# A nanobody against the UPF0102 protein EV700_3316

The surface this nanobody covers on EV700_3316, a UPF0102 family protein from Pseudomonadota, spans β-strands, neighbouring helical segments and adjoining loops. It mixes aromatic and aliphatic side chains with several arginines.

Target sequence: MESPTPLHLAAGQAAEDAACDFLAREGYHPLYRNFRSRRGEIDIIAIRGDLLVFVEVRYRASDSFGGALASVSRSKQQKIIATARYFLHHRPRFSDRAVRFDVIAITGNPGHWQFQWIPAAFLAE

Starting nanobody: EVQLVESGGGLVQAGGSLRLSCAASGFNVRDYLTDWYRQAPGKQRVVVASIFLDDTTTYSNSVKGRFTISRDNAKNTVYLQMNSLKPEDTAVYYCAAERILSGNPRGYDYWGQGTQVTVSS

Co-folded model of the target and the binder:
């Protein structure tokens, strides 16, 4: 069996906080976190000017799977896209904005984070 | 108990100005993302301005440069200053608020009842 959920959850939450701080330093404004629908969830939704970005955050304490950490399965991509469509349907303030789907892969620990940011990691089709 | 109430609408000549108010009760506007919408006769309701928690503002292209959204946390009120009004700005104007971080799947937590703006040529 895998490790207890509390440890894994705490590490994931710290990485998600780091992703928000990273986005803020890059000029984005995080608006929503952990947005859920019946079909999936989105870790971070952020805005920069006329661009709305849906961000998937991936985390490991060490980089044993570097490039693979940033990969998002087609099934997960479809869930993220469906959730983004639901989000937009209910929020007309965003209807005229360009949308982008990003991945932020994070390794390390607090104070020693390493980021791999992949803008436009996948497209809605 | 919880309400958003719009005021400040009316009849104005083209080129004129109006200031709309969206007064909140039962919650603090500082904790909410607030939008102004408008709905022209026979049209869908569309967003014209938004103000975020950090006071960043965004505008639709049709009102950019003419409308200004602002927030006064002490008065618990969001404003829409409308300058250089045109007949096509004629609509019922609504404010709507959404608590960020709540993650409400359906969006806005509160809507006002609207205030009519009529711009005559």

Residues are numbered sequentially along each chain, not by an antibody scheme. Each design makes one change to the parent, the best design up to that point. All structures are computed, and so is every verdict on whether binding grows, fades or holds; nothing is measured.

## 1. L33→W

With L33→W in CDR1, the modelled interaction gets weaker. The parent's leucine rests against target R93, whereas the tryptophan design cannot be placed reliably. The indole may be too bulky for this position.

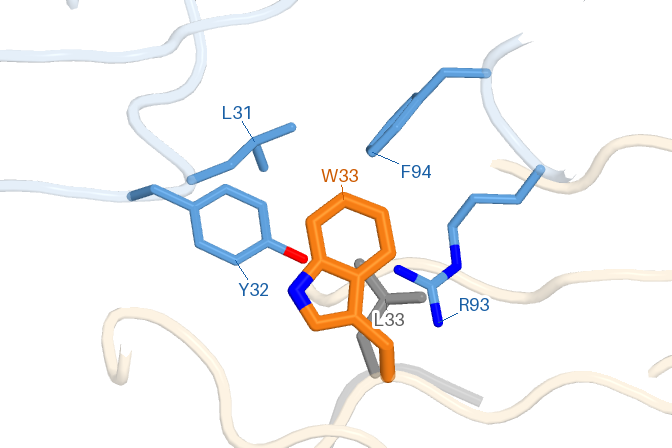
L33→W beside target L31, Y32, R93 and F94, with the old side chain gray, the new one orange and the target's residues blue. Only one of the repeated predictions is pictured each time, with dashes for its possible hydrogen bonds; the description keeps to bonds found in a majority of the models.

## 2. I100→V

I100→V in CDR3 leaves predicted binding about level, and the parent stays. Isoleucine lies against target Y32, while the shorter valine only grazes target L31. Binder Y37 also loses contact with target P92, and binder D54 its hydrogen bond to target H29, apparently at little cost.

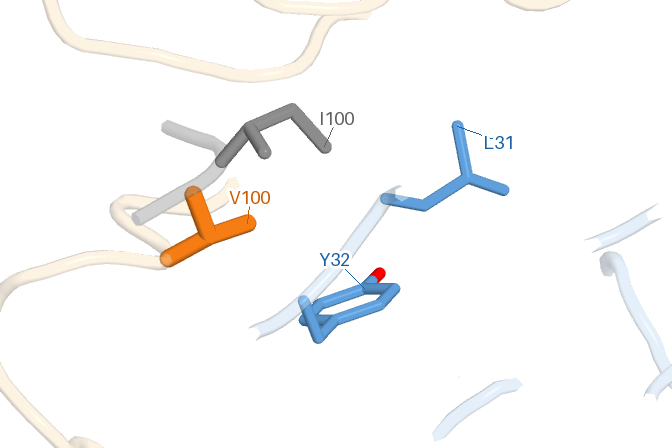
I100→V with target L31 and Y32.

## 3. R106→Q

The modelled interaction holds steady after R106→Q in CDR3, so arginine remains. It skims target Y86 and H90, and glutamine settles more closely against that histidine without evident benefit.

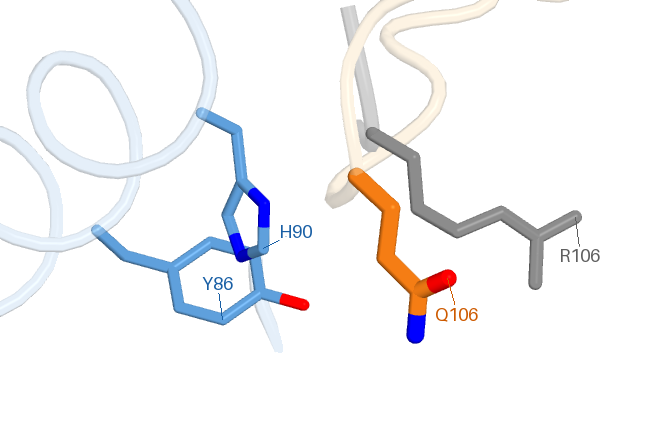
R106→Q with target Y86 and H90.

## 4. P105→S

P105→S in CDR3 makes little difference to computed binding and is not kept. Proline sits against target Y86, whereas serine merely brushes target F35 and R91. Binder L101 gains contact with target L31 as binder T58 loses its packing against target R97, so gains and losses may cancel.

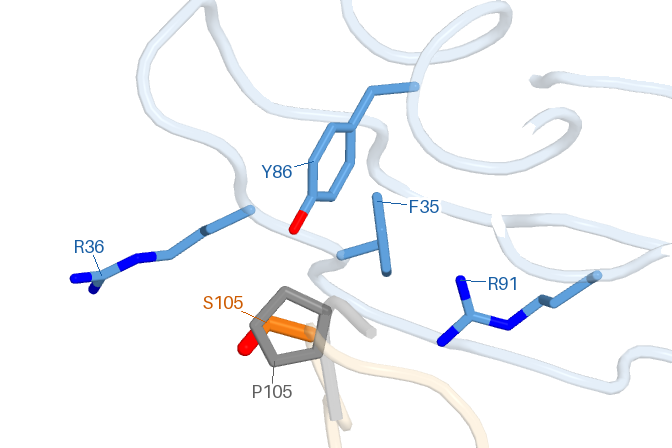
P105→S among target F35, R36, Y86 and R91.

## 5. E98→Y

E98→Y in CDR3 weakens the modelled interaction. Glutamate lies against target Y32, hydrogen-bonds to it and forms salt bridges with target R91 and R93. The tyrosine design yields no dependable complex, plausibly because a large neutral ring cannot replace a carboxylate between two arginines.

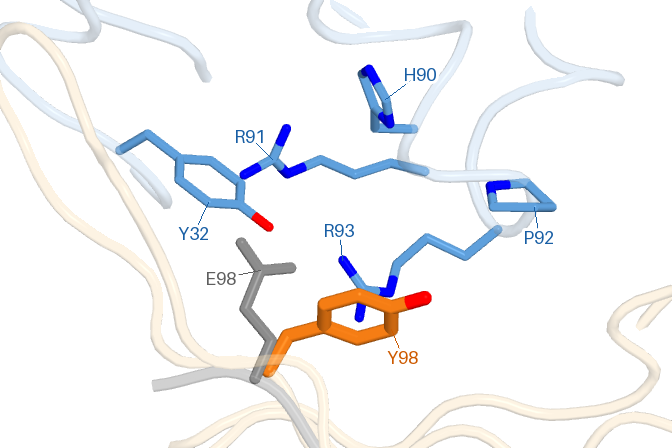
E98→Y laid onto the parent's pose, with target Y32, H90, R91, P92 and R93.

## 6. T56→I

With T56→I in CDR2, the modelled interaction gets stronger, and this design becomes the parent. Threonine hardly reaches target H29, but isoleucine rests against it, suggesting that the larger nonpolar side chain covers this strand better. Elsewhere, binder L101 meets target L31, and binder T58 gives up its packing against target R97.

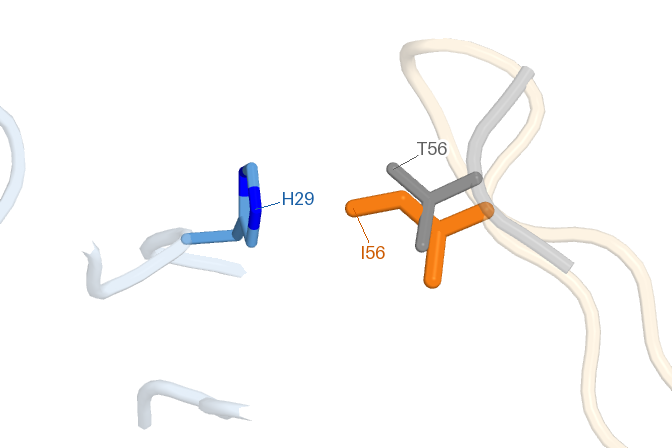
T56→I beside target H29.

## 7. G107→Q

G107→Q in CDR3 makes the modelled interaction weaker. Glycine has only glancing contact with target R91, while glutamine lies along it and hydrogen-bonds to the backbone of target H90. However, the backbone hydrogen bond from binder N104 to target R91 disappears, as does contact between binder L33 and target Y32. Making room for a side chain may cost more than its new contacts repay.

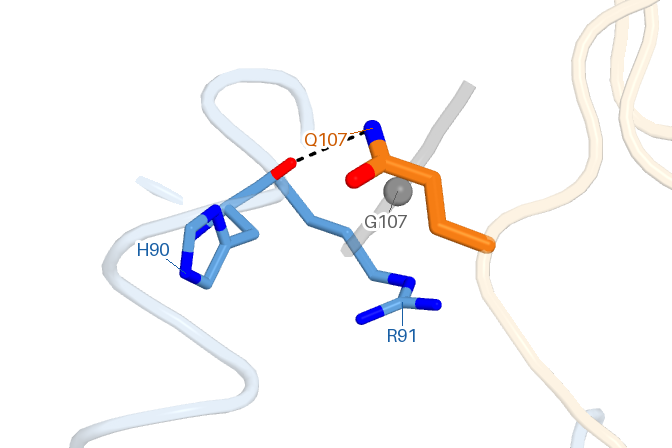
G107→Q with target H90 and R91.

## 8. R106→Y

Predicted binding is much the same with R106→Y, and the parent stands. Arginine lightly touches target Y86, H90 and R91, and tyrosine makes equally slight contact with the first two. Binder L101 comes away from target L31 with no clear penalty.

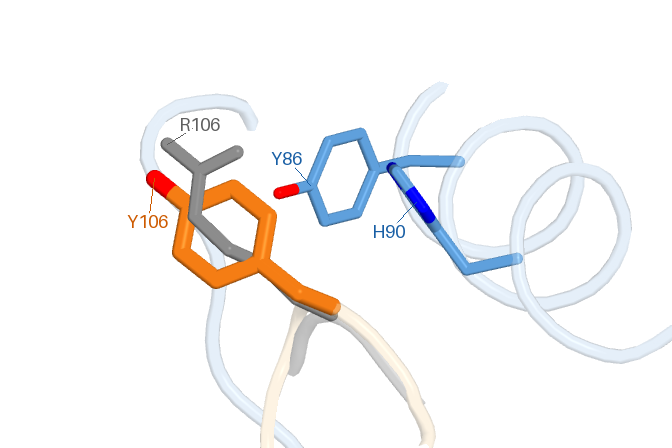
R106→Y with target Y86 and H90.

## 9. D35→T

After D35→T in CDR1, the modelled interaction is far weaker. Aspartate sits against target R93 and forms a salt bridge with it; with threonine, no trustworthy binding arrangement emerges. Loss of the charge pair is the likely cause, as a hydroxyl cannot neutralize an arginine.

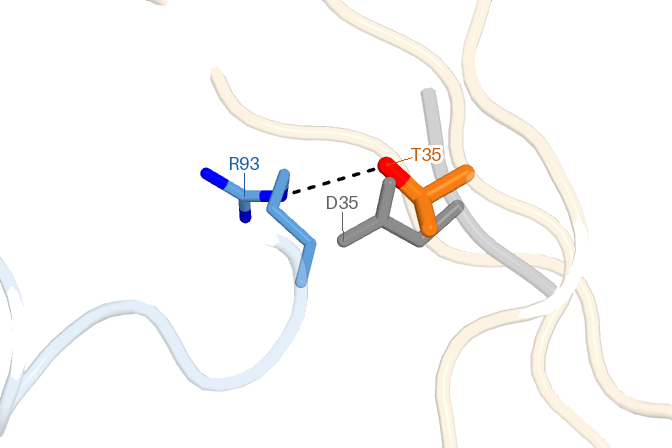
D35→T beside target R93.

## 10. L33→D

L33→D greatly weakens the modelled interaction. In this parent, leucine contacts both target Y32 and R93, while the aspartate design has no well-defined placement. Although an arginine is close, the position seems to need nonpolar surface, and another acid might also repel binder D35 and E98.

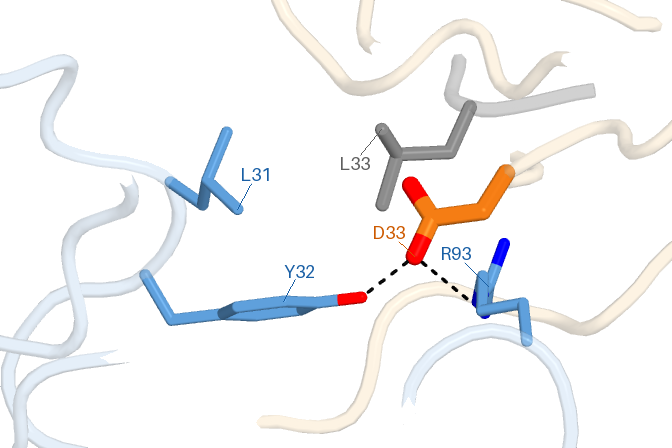
L33→D with target L31, Y32 and R93.

## 11. E98→S

The modelled interaction gets much weaker with E98→S. The prediction leaves the complex uncertain, but serine is uncharged and probably too short to reproduce glutamate's links to target Y32, R91 and R93. Since a small replacement suffers as well as a large one, crowding alone is unlikely to explain this position.

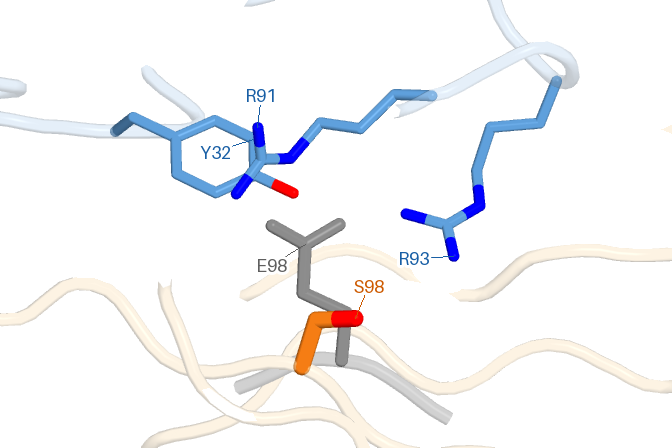
E98→S with target Y32, R91 and R93.

## 12. R106→W

R106→W leaves computed binding essentially unchanged and is not carried forward. Tryptophan only skirts target Y86 and R91, and arginine's faint contact with target H90 is gone. The similar results with glutamine, tyrosine and tryptophan suggest a tolerant position at the rim.

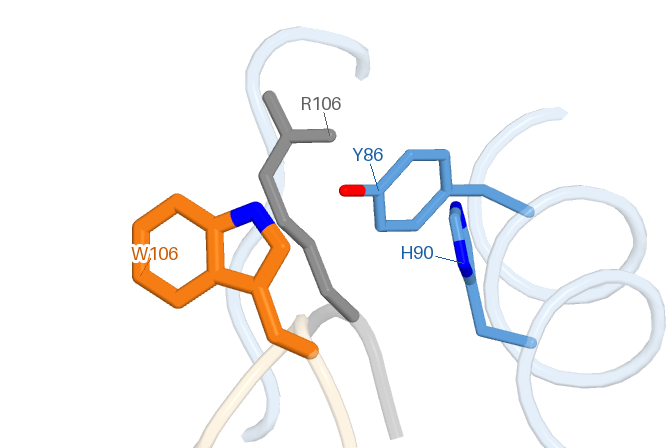
R106→W with target Y86 and H90.

## 13. E98→Y

E98→Y, now made in the parent carrying I56, gives a far weaker modelled interaction. Again no reliable complex replaces the one in which glutamate ties together target Y32, R91 and R93. The gain in CDR2 evidently cannot make up for removing this acid.

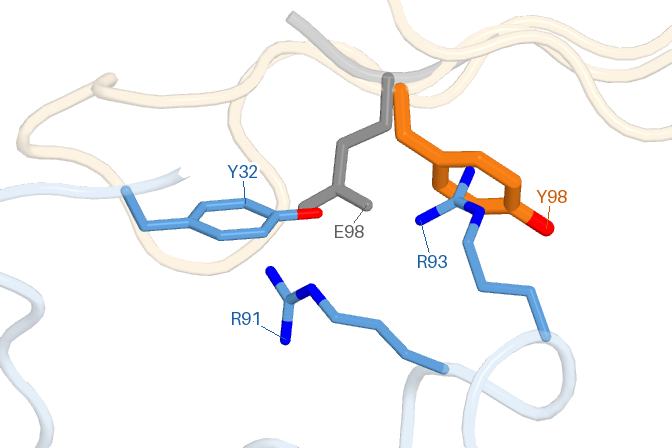
E98→Y laid onto the parent's pose, with target Y32, R91 and R93.

## 14. F52→I

F52→I in CDR2 strengthens the modelled interaction and joins I56 in the new parent. Phenylalanine contacts target L31, I47, R93 and F94, and isoleucine keeps all but I47, which binder I56 now reaches. Binder S50 also meets target R93 and binder L53 meets target H29, though binder Y108 no longer packs against target R93. The smaller hydrophobic side chain may let its neighbours settle closer.

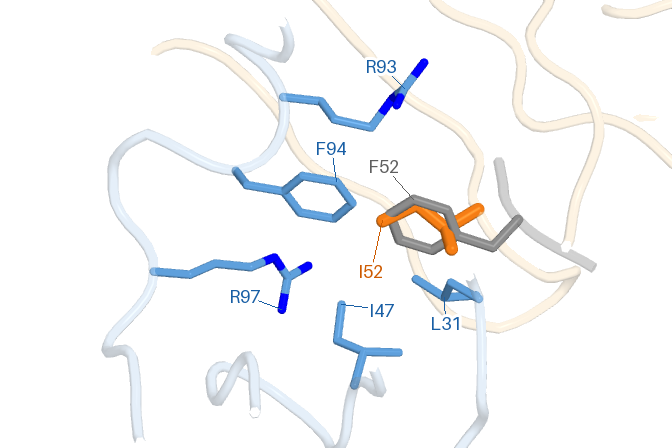
F52→I among target L31, I47, R93, F94 and R97.

## 15. L33→I

The modelled interaction gets stronger with L33→I, which is carried forward. Leucine in the current parent rests against target R93, whereas isoleucine engages target Y32 as well. The two are equal in size, so branching nearer the backbone probably gives a better fit, without tryptophan's bulk or aspartate's charge.

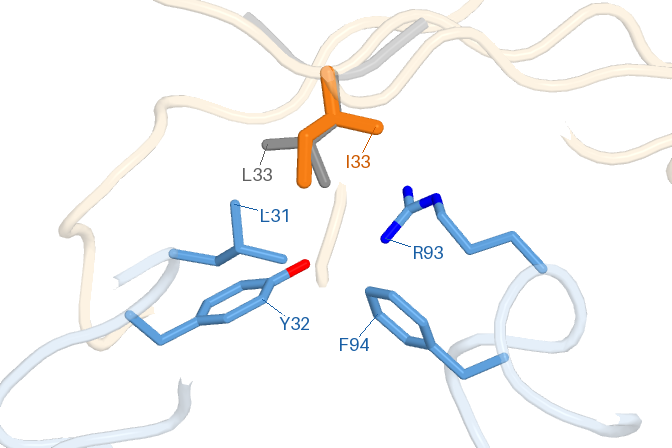
L33→I with target L31, Y32, R93 and F94.

## 16. N104→S

N104→S in CDR3 roughly preserves predicted binding, and the parent is retained. Both residues hydrogen-bond to target R91 through their backbone, which may explain why the side chain matters little. A new main-chain hydrogen bond between binder G103 and target R36 brings no clear advantage.

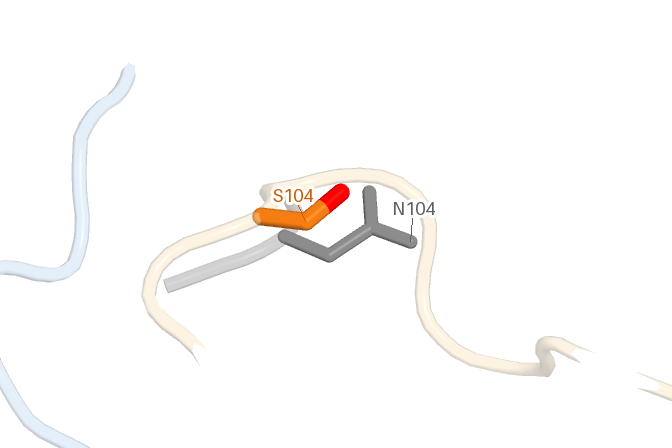
N104→S, with no target residue close enough to be drawn.

## 17. G103→K

With G103→K in CDR3, the modelled interaction stays about even, and glycine is kept. Glycine lightly touches the target from R33 to R36. Lysine lies against target R33, and binder N104 gains a main-chain hydrogen bond with that residue, but bringing two positive charges together may offset these gains.

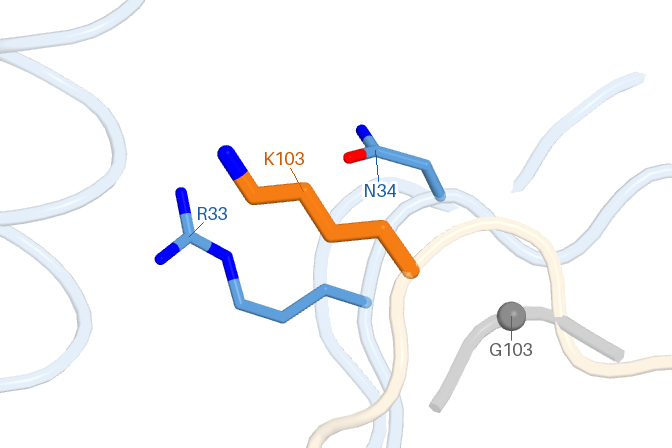
G103→K with target R33 and N34, the old binder laid onto the new pose.

## What the target wants from a binder

The best design overall is design 15, carrying L33→I/F52→I/T56→I. Its modelled interaction is far stronger than that of the starting nanobody, and its interface is predicted with confidence.

Final nanobody: EVQLVESGGGLVQAGGSLRLSCAASGFNVRDYITDWYRQAPGKQRVVVASIILDDITTYSNSVKGRFTISRDNAKNTVYLQMNSLKPEDTAVYYCAAERILSGNPRGYDYWGQGTQVTVSS

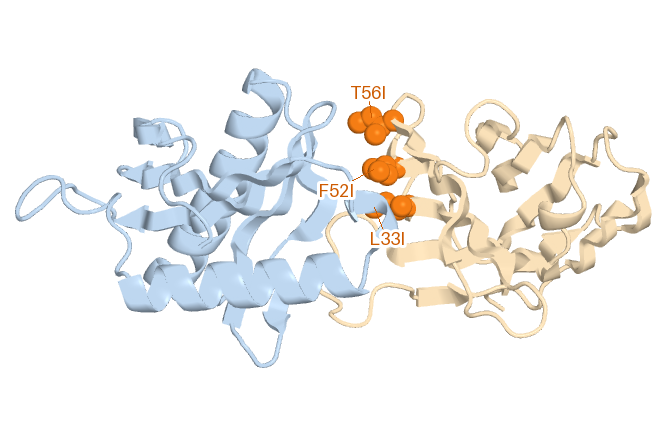
The whole final complex, with the target pale blue, the binder pale orange and the side chains that differ from the start as orange spheres.

The predictions favor acidic side chains facing the target's arginines: binder D35 pairs with target R93, and binder E98 bridges target R91 and R93 while hydrogen-bonding to target Y32. Around these charge pairs, they favor medium-sized, branched hydrophobic residues. Binder I33 covers target Y32 and R93, binder I52 covers target L31, R93 and F94, and binder I56 reaches target I47.

Binder positions 100 and 103 to 106 tolerate the changes tried but gain nothing clear from them, even when contacts are added. The predictions argue against neutral replacements for the binder's acids at 35 and 98, a bulky ring or an acid at 33, and glutamine in place of the glycine at 107.